# Side-chain swaps in a minibinder against phosphohistidine phosphatase

Target, phosphohistidine phosphatase: MQRLILLRHGKAERESMSGDDHARRLTPRGRRDALEAGQRLAEMGFVPDLALVSDAARTQETWESLQPVCEACQVRIDPSLYHAEAQTVLDRVREAADGAGTILVIGHNPGLHELVLRLLIEGGASSDLLNTARSRFPTSAAAVFLFNGQGRPVYDGLMMPPRGGFD

Starting minibinder, 88 residues: DDDDEDFDIDDYFDEAHIRILRAVRPGARGRFGRKRALVDNYRELKRRYRAGDRDLLREFFRLGNTDPERLIRNIRKILKILLPEYFV

A model of the two together, with the target as the first chain:
């Protein structure tokens, strides 16, 4: 693995038909934001060959919405990523690392937000960058890391929708 | 400490977290306006969960959540990011 993309799912409806959190679907805005996030990542050269996706409806719909920009990407729907803690996310990435060059993770806060901050600190990010990333990690936000020859993370991009979404 | 200006709870929290935090203050509706109030709600959440509070346990069941302790830990982790001075 050379690159890791950590993407928070798009904006979801406040409730599902069943009331079950796992079943909450994206809003129309969340679907548009997910596609826009995928397009922006592709424009920056961040195209995944493997996606690790939480099995929640909102994370799967985020993948479905952005999939047109990465048609050759394999997807693994993984129940262990549902509201996963940062260490669990990292463990799943490391288990898949030998089989992929660029891994996309679609998951949830705080696990994703915490993992972003952990990797920035490990990579020696500037205090300005760290403060920016700490200040928010909204729906459809993505952070990108390169790994050097020793597996040490190097910050490569942070994409945050403006408040209210991409439009 | 300008807790309420430019704060958007959705930038940090998932709706599952918001529903549980809201449940510890029955009758509290609308937005959480102050970050510090979230710390108070989290402390109350822990207290009621440890006490086996039926209304709170019903909220976890209604979410379909099979690991309430993970959800509570995740809320703490968000608050540590948001208000690190309260979580040393």
């Amino acid at each position: 693995m050379q690159r890791l993309i950590l993407l928070r799912h798009g904006k979801a409806e406040r409730e599902s038909m069943s009331g079950d959190d796992h079943a909450r679907r994206l809003t129309p805005r969340g679907r548009r934001d997910a596609l826009e996030a995928g397009q922006r990542l592709a424009e920056m050269g961040f195209v995944p060959d493997l996606a690790l996706v939480s099995d929640a409806a909102r994370t799967q719909e985020t993948w479905e919405s952005l999939q047109p920009v990465c048609e050759a990407c394999q997807v693994r729907i993984d129940p262990s990523l549902y509201h996963a803690e940062a260490q669990t996310v990292l463990d799943r990435v490391r288990e898949a690392a030998d089989g992929a060059g660029t891994i996309l993770v679609i998951g949830h806060n705080p696990g994703l937000h915490e993992l972003v901050l952990r990797l920035l600190i490990e990579g020696g990010a500037s205090s300005d960058l760290l403060n920016t990333a700490r200040s928010r990690f909204p729906t459809s936000a993505a952070a990108v890391f390169l790994f050097n020859g020793q597996g040490r993370p190097v910050y490569d991009g942070l994409m945050m929708p403006p408040r209210g979404g991409f439009d | 400490d300008d807790d309420d200006e430019d704060f958007d709870i959705d930038d940090y929290f998932d709706e599952a977290h918001i529903r549980i935090l809201r449940a510890v203050r029955p009758g509290a509706r609308g937005r959480f306006g102050r970050k510090r109030a979230l710390v108070d709600n989290y402390r109350e959440l822990k207290r009621r969960y440890r006490a086996g509070d039926r209304d709170l346990l019903r909220e976890f069941f209604r979410l379909g959540n099979t690991d309430p302790e993970r959800l509570i830990r995740n809320i703490r982790k968000i608050l540590k990011i948001l208000l690190p001075e309260y979580f040393v």

The site combines an arginine-rich region, including target R8, R14, R24, R58, R136 and R163, with a surface formed by target H83, E85, P110, H113, E114 and L117. The binder meets the arginines with an acidic loop and the start of helix 1, and lays helix 4 against the other surface. All structures and outcomes here are computed, and none comes from a binding measurement.

## Round 1: E15W

Binder E15, in helix 1, rests against target R14 and R24 and forms a salt bridge with R14. Swapping it for tryptophan is predicted to be strongly destabilizing for binding. The variant has no reliable placement, plausibly because a bulky neutral ring cannot replace the charge pair.

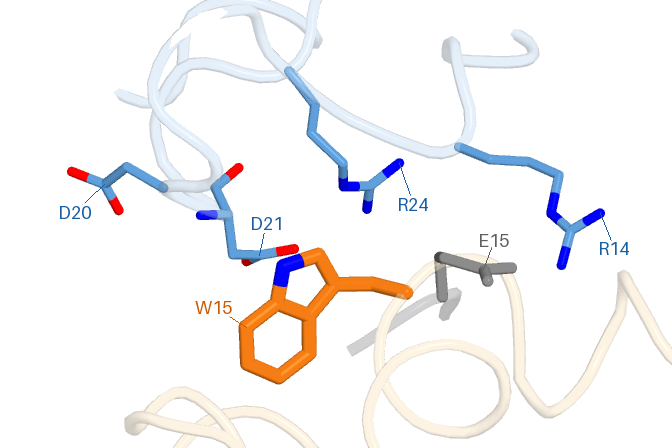
E15W overlaid on the earlier pose, with the old side chain gray, the new one orange, and target R14, D20, D21 and R24 blue. In every panel, a dashed line is a polar contact in that particular model; the text follows the consensus of the predictions, so the two can differ.

## Round 2: I81H

Binder I81, in helix 4, lies against target H113 and L117. After the swap to histidine, predicted affinity is reduced. The new contacts are uncertain, but a polar ring probably suits the leucine less well than isoleucine does.

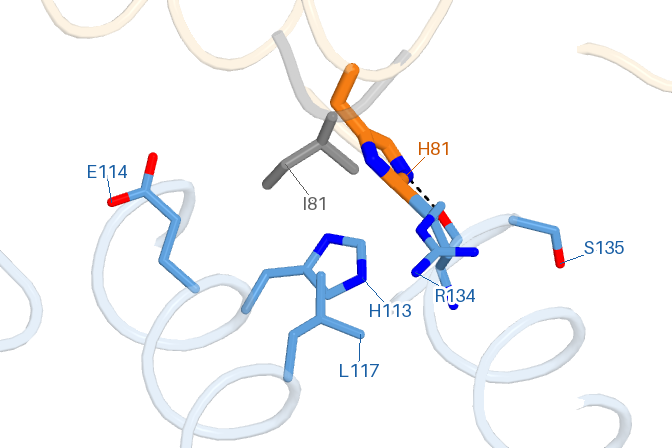
I81H with target H113, E114, L117, R134 and S135.

## Round 3: R70I

Binder R70, in helix 4, only grazes target Y82, H83 and E85. Isoleucine here gives a predicted loss of affinity. No dependable pose emerges, and the light original contacts explain little, although attraction between the arginine and target E85 may contribute.

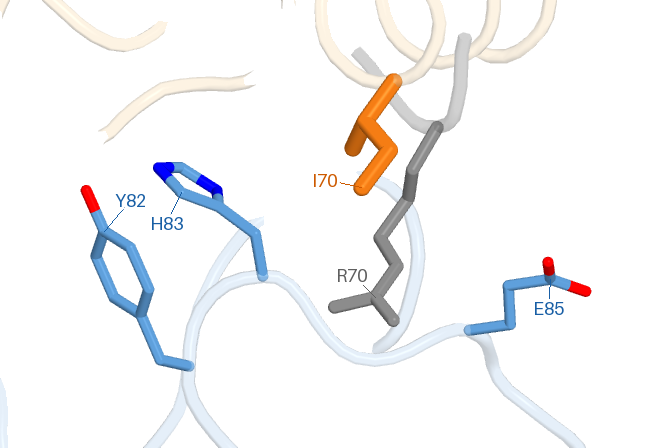
R70I with target Y82, H83 and E85.

## Round 4: E15K

Lysine replaces binder E15, the salt-bridge partner of target R14. The variant is expected to associate far less readily than the current lead, which is still the starting design. Its placement is unresolved. A positive charge near target R14 and R24 is likely repelled, and together with E15W this suggests a need for the acid.

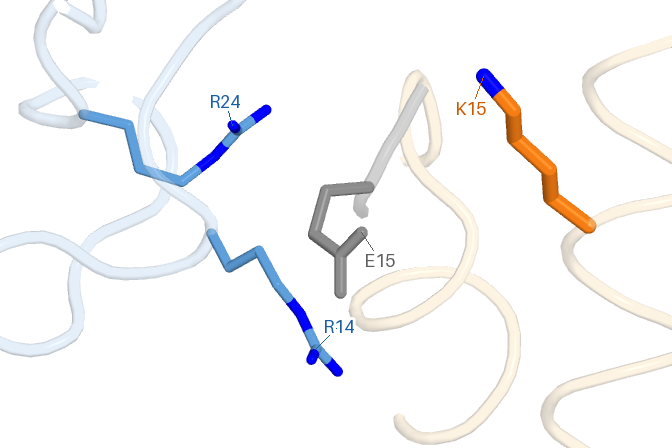
E15K overlaid on the earlier pose, with target R14 and R24.

## Round 5: L63R

Binder L63, in helix 3, shares a backbone-to-backbone hydrogen bond with target D21. Should the binder carry arginine here, its predicted affinity holds about steady. R63 keeps that bond and adds a salt bridge to target E15, whose benefit may be offset by the cost of shedding water. The swap is not kept.

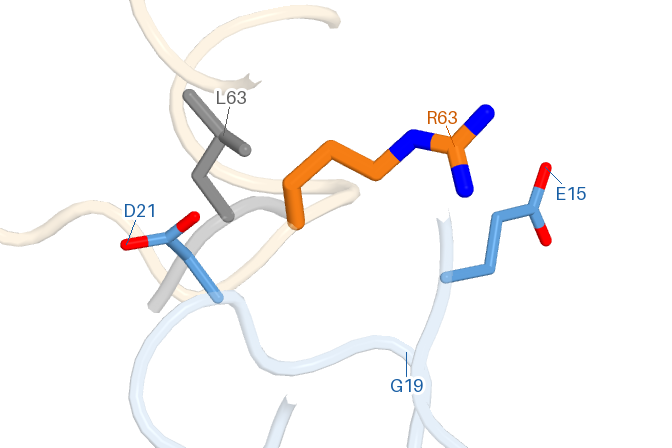
L63R with target E15, G19 and D21.

## Round 6: Y12R

Binder Y12, in the acidic loop, nestles against target H113, S135 and R136. It hydrogen-bonds to the backbone of S135, and its own backbone bonds to target N109. Arginine is predicted to destabilize binding severely. No trustworthy pose results, probably because the swap removes aromatic packing and brings a positive charge near target R136.

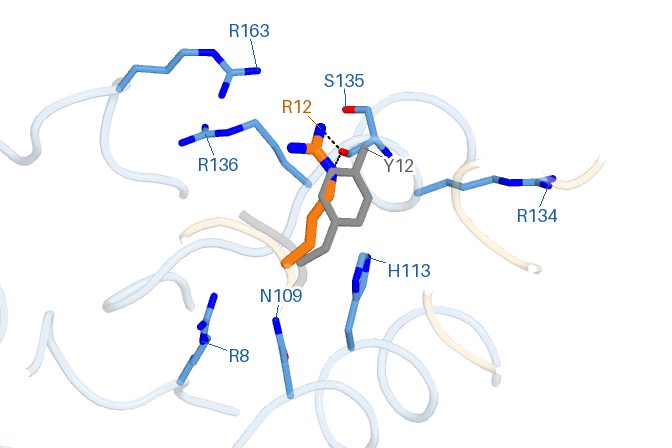
Y12R with target residues including N109, H113, S135 and R136.

## Round 7: I78L

Binder I78, in helix 4, presses on target P110. With leucine in its place, computed affinity is sharply reduced. The variant cannot be placed with confidence. Since the two side chains are equal in size and similarly hydrophobic, the position of the branch probably matters for the fit.

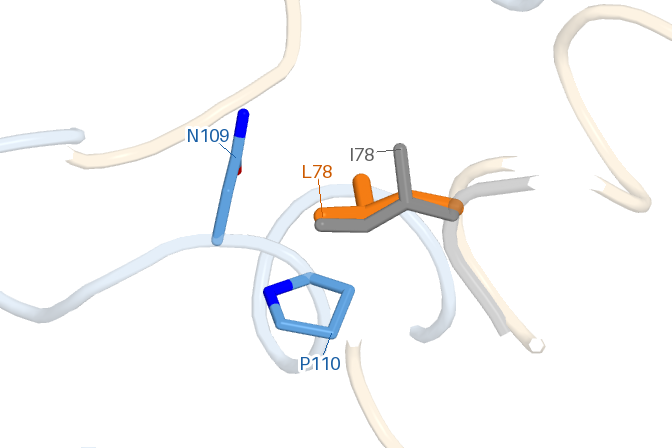
I78L with target N109 and P110.

## Round 8: F13D

Binder F13, in the acidic loop, hydrogen-bonds to target R8 through its backbone. Aspartate brings a predicted affinity loss, and the pose becomes uncertain. A backbone contact does not explain this, though the ring may help hold the loop in shape.

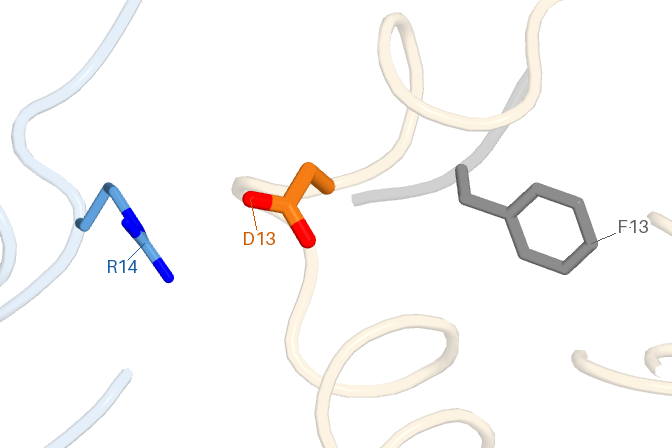
F13D overlaid on the earlier pose, with target R14.

## Round 9: R70G

Glycine removes the binder R70 side chain that skims target Y82, H83 and E85. This variant is modelled to associate less readily than the current lead and has no settled pose. As with R70I, the lost charge may matter, and glycine could also loosen helix 4.

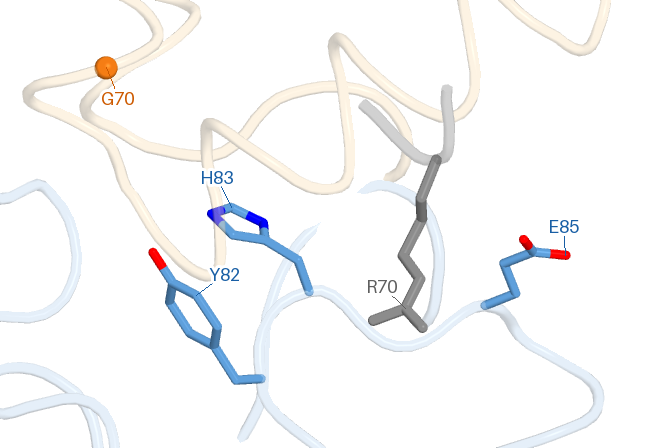
R70G overlaid on the earlier pose, with target Y82, H83 and E85.

## Round 10: K77T

Binder K77, in helix 4, forms salt bridges with target E85 and E114 and leans on P110 and E114. If the binder carries threonine instead, its predicted affinity rises greatly, and this variant becomes the current lead.

T77 gives up both salt bridges but still sits against target P110 and E114. Elsewhere, the backbone of binder D11 bonds to target N109, and binder T66 and L71 meet target Y82 and H83, respectively. Hydrogen bonds from binder D6 to target R163 and from binder D14 to target H9 disappear. The shorter side chain may let helix 4 seat better, outweighing the lost charge pairs.

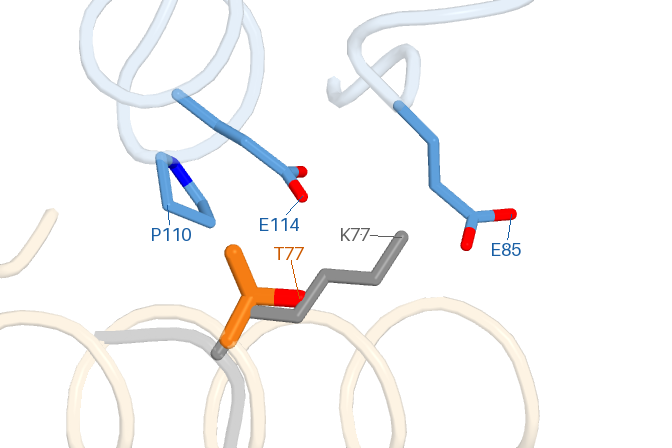
K77T with target E85, P110 and E114.

## Round 11: N74K

In the current lead, binder N74 in helix 4 touches target P110 and hydrogen-bonds to the backbone of target H83. Lysine is predicted to be highly destabilizing for binding. No reliable pose is found, and the longer chain probably cannot reproduce the short polar link.

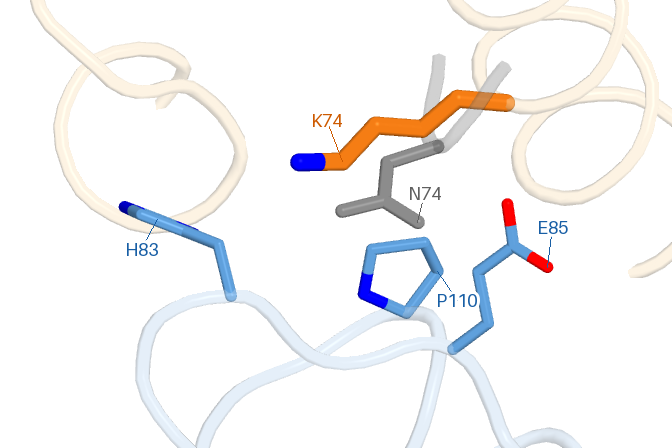
N74K with target H83, E85 and P110.

## Round 12: I78M

Methionine replaces binder I78 against target P110. Affinity after this swap is predicted to be lower. M78 nevertheless reaches both P110 and target H113, and hydrogen bonds form to target R8, H9 and R14. Binder T66 and L71, however, lose their packing with target Y82 and H83. Taken with I78L, this suggests that isoleucine's shape seats the helix better.

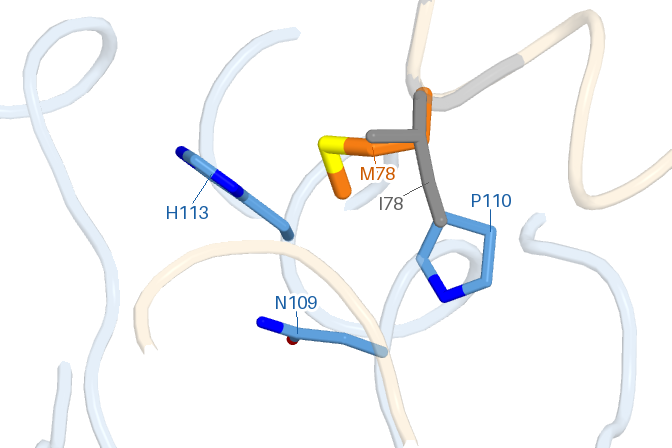
I78M with target N109, P110 and H113.

## Round 13: N65I

Binder N65, in the loop before helix 4, lightly brushes target Y82. Isoleucine yields a predicted affinity gain and joins K77T in the current lead.

I65 itself makes only glancing contact with target D21 and Y82. Binder R70 now rests on target E85, and binder D6 regains its backbone bond to target R163. Packing is lost between binder Y12 and target R136, and between binder T66 and target Y82. The benefit may be indirect, arising from a change in the loop's shape.

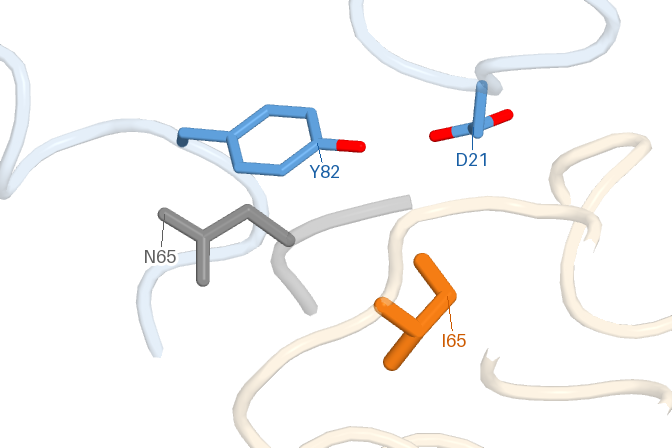
N65I with target D21 and Y82, the old binder overlaid on the new pose.

## Round 14: I65D

Aspartate replaces binder I65 at the fringe of target D21 and Y82. The variant is expected to associate less readily than the current lead. D65 only grazes Y82. Binder L63 gains packing with target D21, but binder R70 loses its packing with target E85, and binder N74 its bond to target H83. An acid near D21 may be repelled, shifting the neighboring helix.

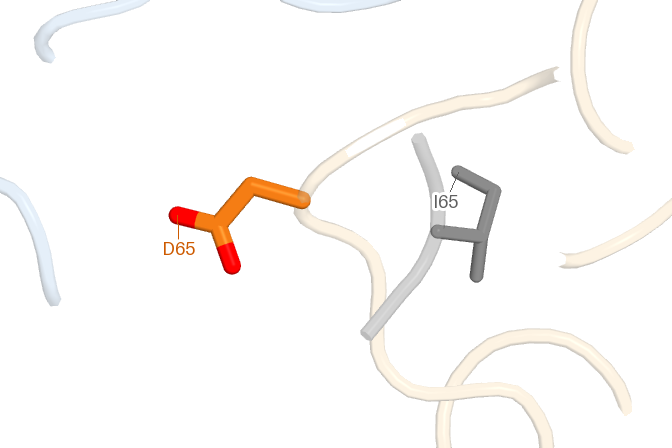
I65D, with the old binder overlaid on the new pose.

## Round 15: R62Q

Binder R62, in helix 3, scarcely reaches target G19 and D20. Should the binder carry glutamine, its modelled affinity stays about level, and the current lead stands. Q62 makes the same faint contacts, while binder Y12 regains packing with target R136. This position seems to contribute little.

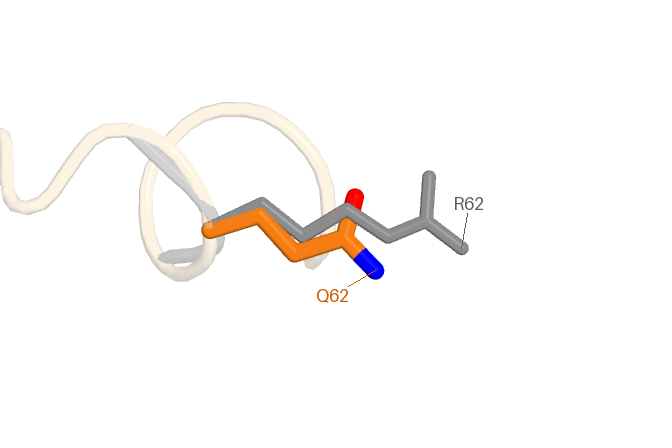
Close-up of R62Q.

## Round 16: N74Y

Tyrosine replaces binder N74, which bonds to the backbone of target H83 and lies against target P110. The swap is predicted to destabilize binding greatly, leaving no credible pose. Like N74K, it points to a tight space suited to a small hydrogen-bonding side chain.

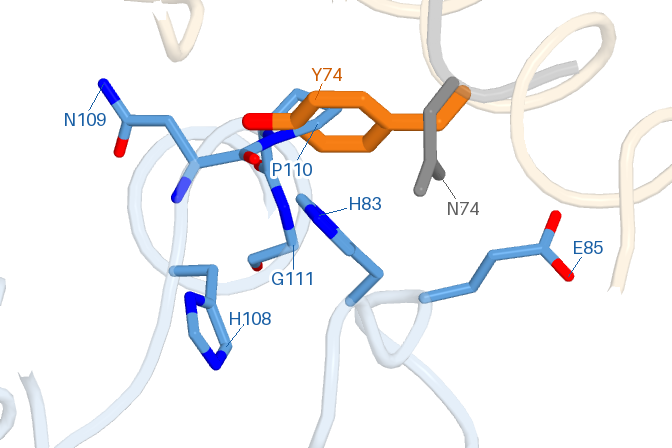
N74Y overlaid on the earlier pose, with target residues including H83, E85, N109 and P110.

## Round 17: H17E

Binder H17, in helix 1, is in slight contact with target H83, N109 and P110. With glutamate here, predicted affinity is reduced. E17 skims the same residues, binder D11 and D14 gain hydrogen bonds to target R8 and H9, and binder Y12 meets target R136. These contacts do not account for the decline.

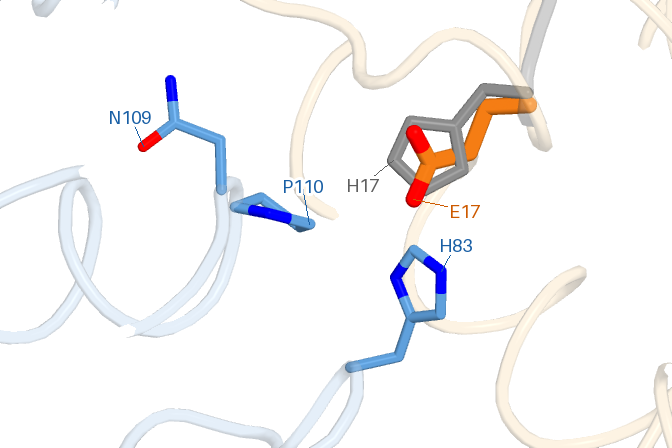
H17E with target H83, N109 and P110.

## The design carrying K77T and N65I

The best design overall carries K77T and N65I and is predicted to bind far better than the start.

Final sequence: DDDDEDFDIDDYFDEAHIRILRAVRPGARGRFGRKRALVDNYRELKRRYRAGDRDLLREFFRLGITDPERLIRNIRTILKILLPEYFV

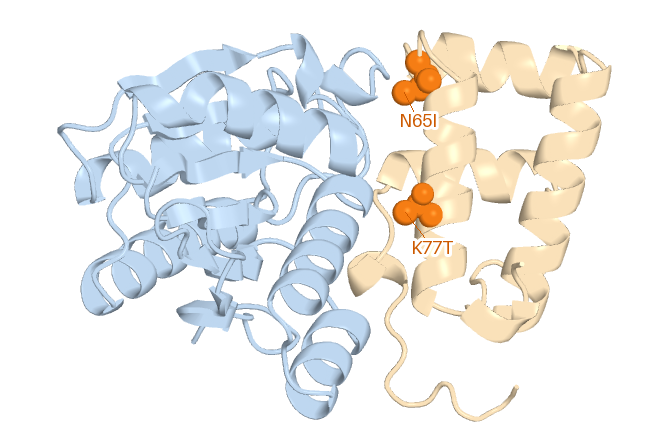
The final complex, with the target pale blue, the binder pale orange, and binder T77 and I65 as orange spheres.

## What this target wants from a binder

The predictions favor acids facing the target's arginines. Binder D8 pairs with target R163, D11 with R136 and R163, D14 with R24 and R58, and E15 with R14. Of these, only E15 is tested, and it tolerates neither tryptophan nor lysine. The intervening binder aromatics, Y12 and F13, are preferred to the charged replacements tried, so extra acid does not help everywhere.

On binder helix 4, the predictions favor a close fit around target P110: a small amide at 74, threonine over lysine at 77, and isoleucine at 78 and 81. They disfavor long or bulky residues at 74, histidine at 81, and even similar hydrophobic residues at 78.

At the binder's periphery, R70, H17 and a hydrophobic I65 are preferred, while positions 62 and 63 accept the swaps tried. Across the site, predicted affinity appears to depend on side-chain fit and well-placed charge, and an added salt bridge or hydrogen bond need not raise it.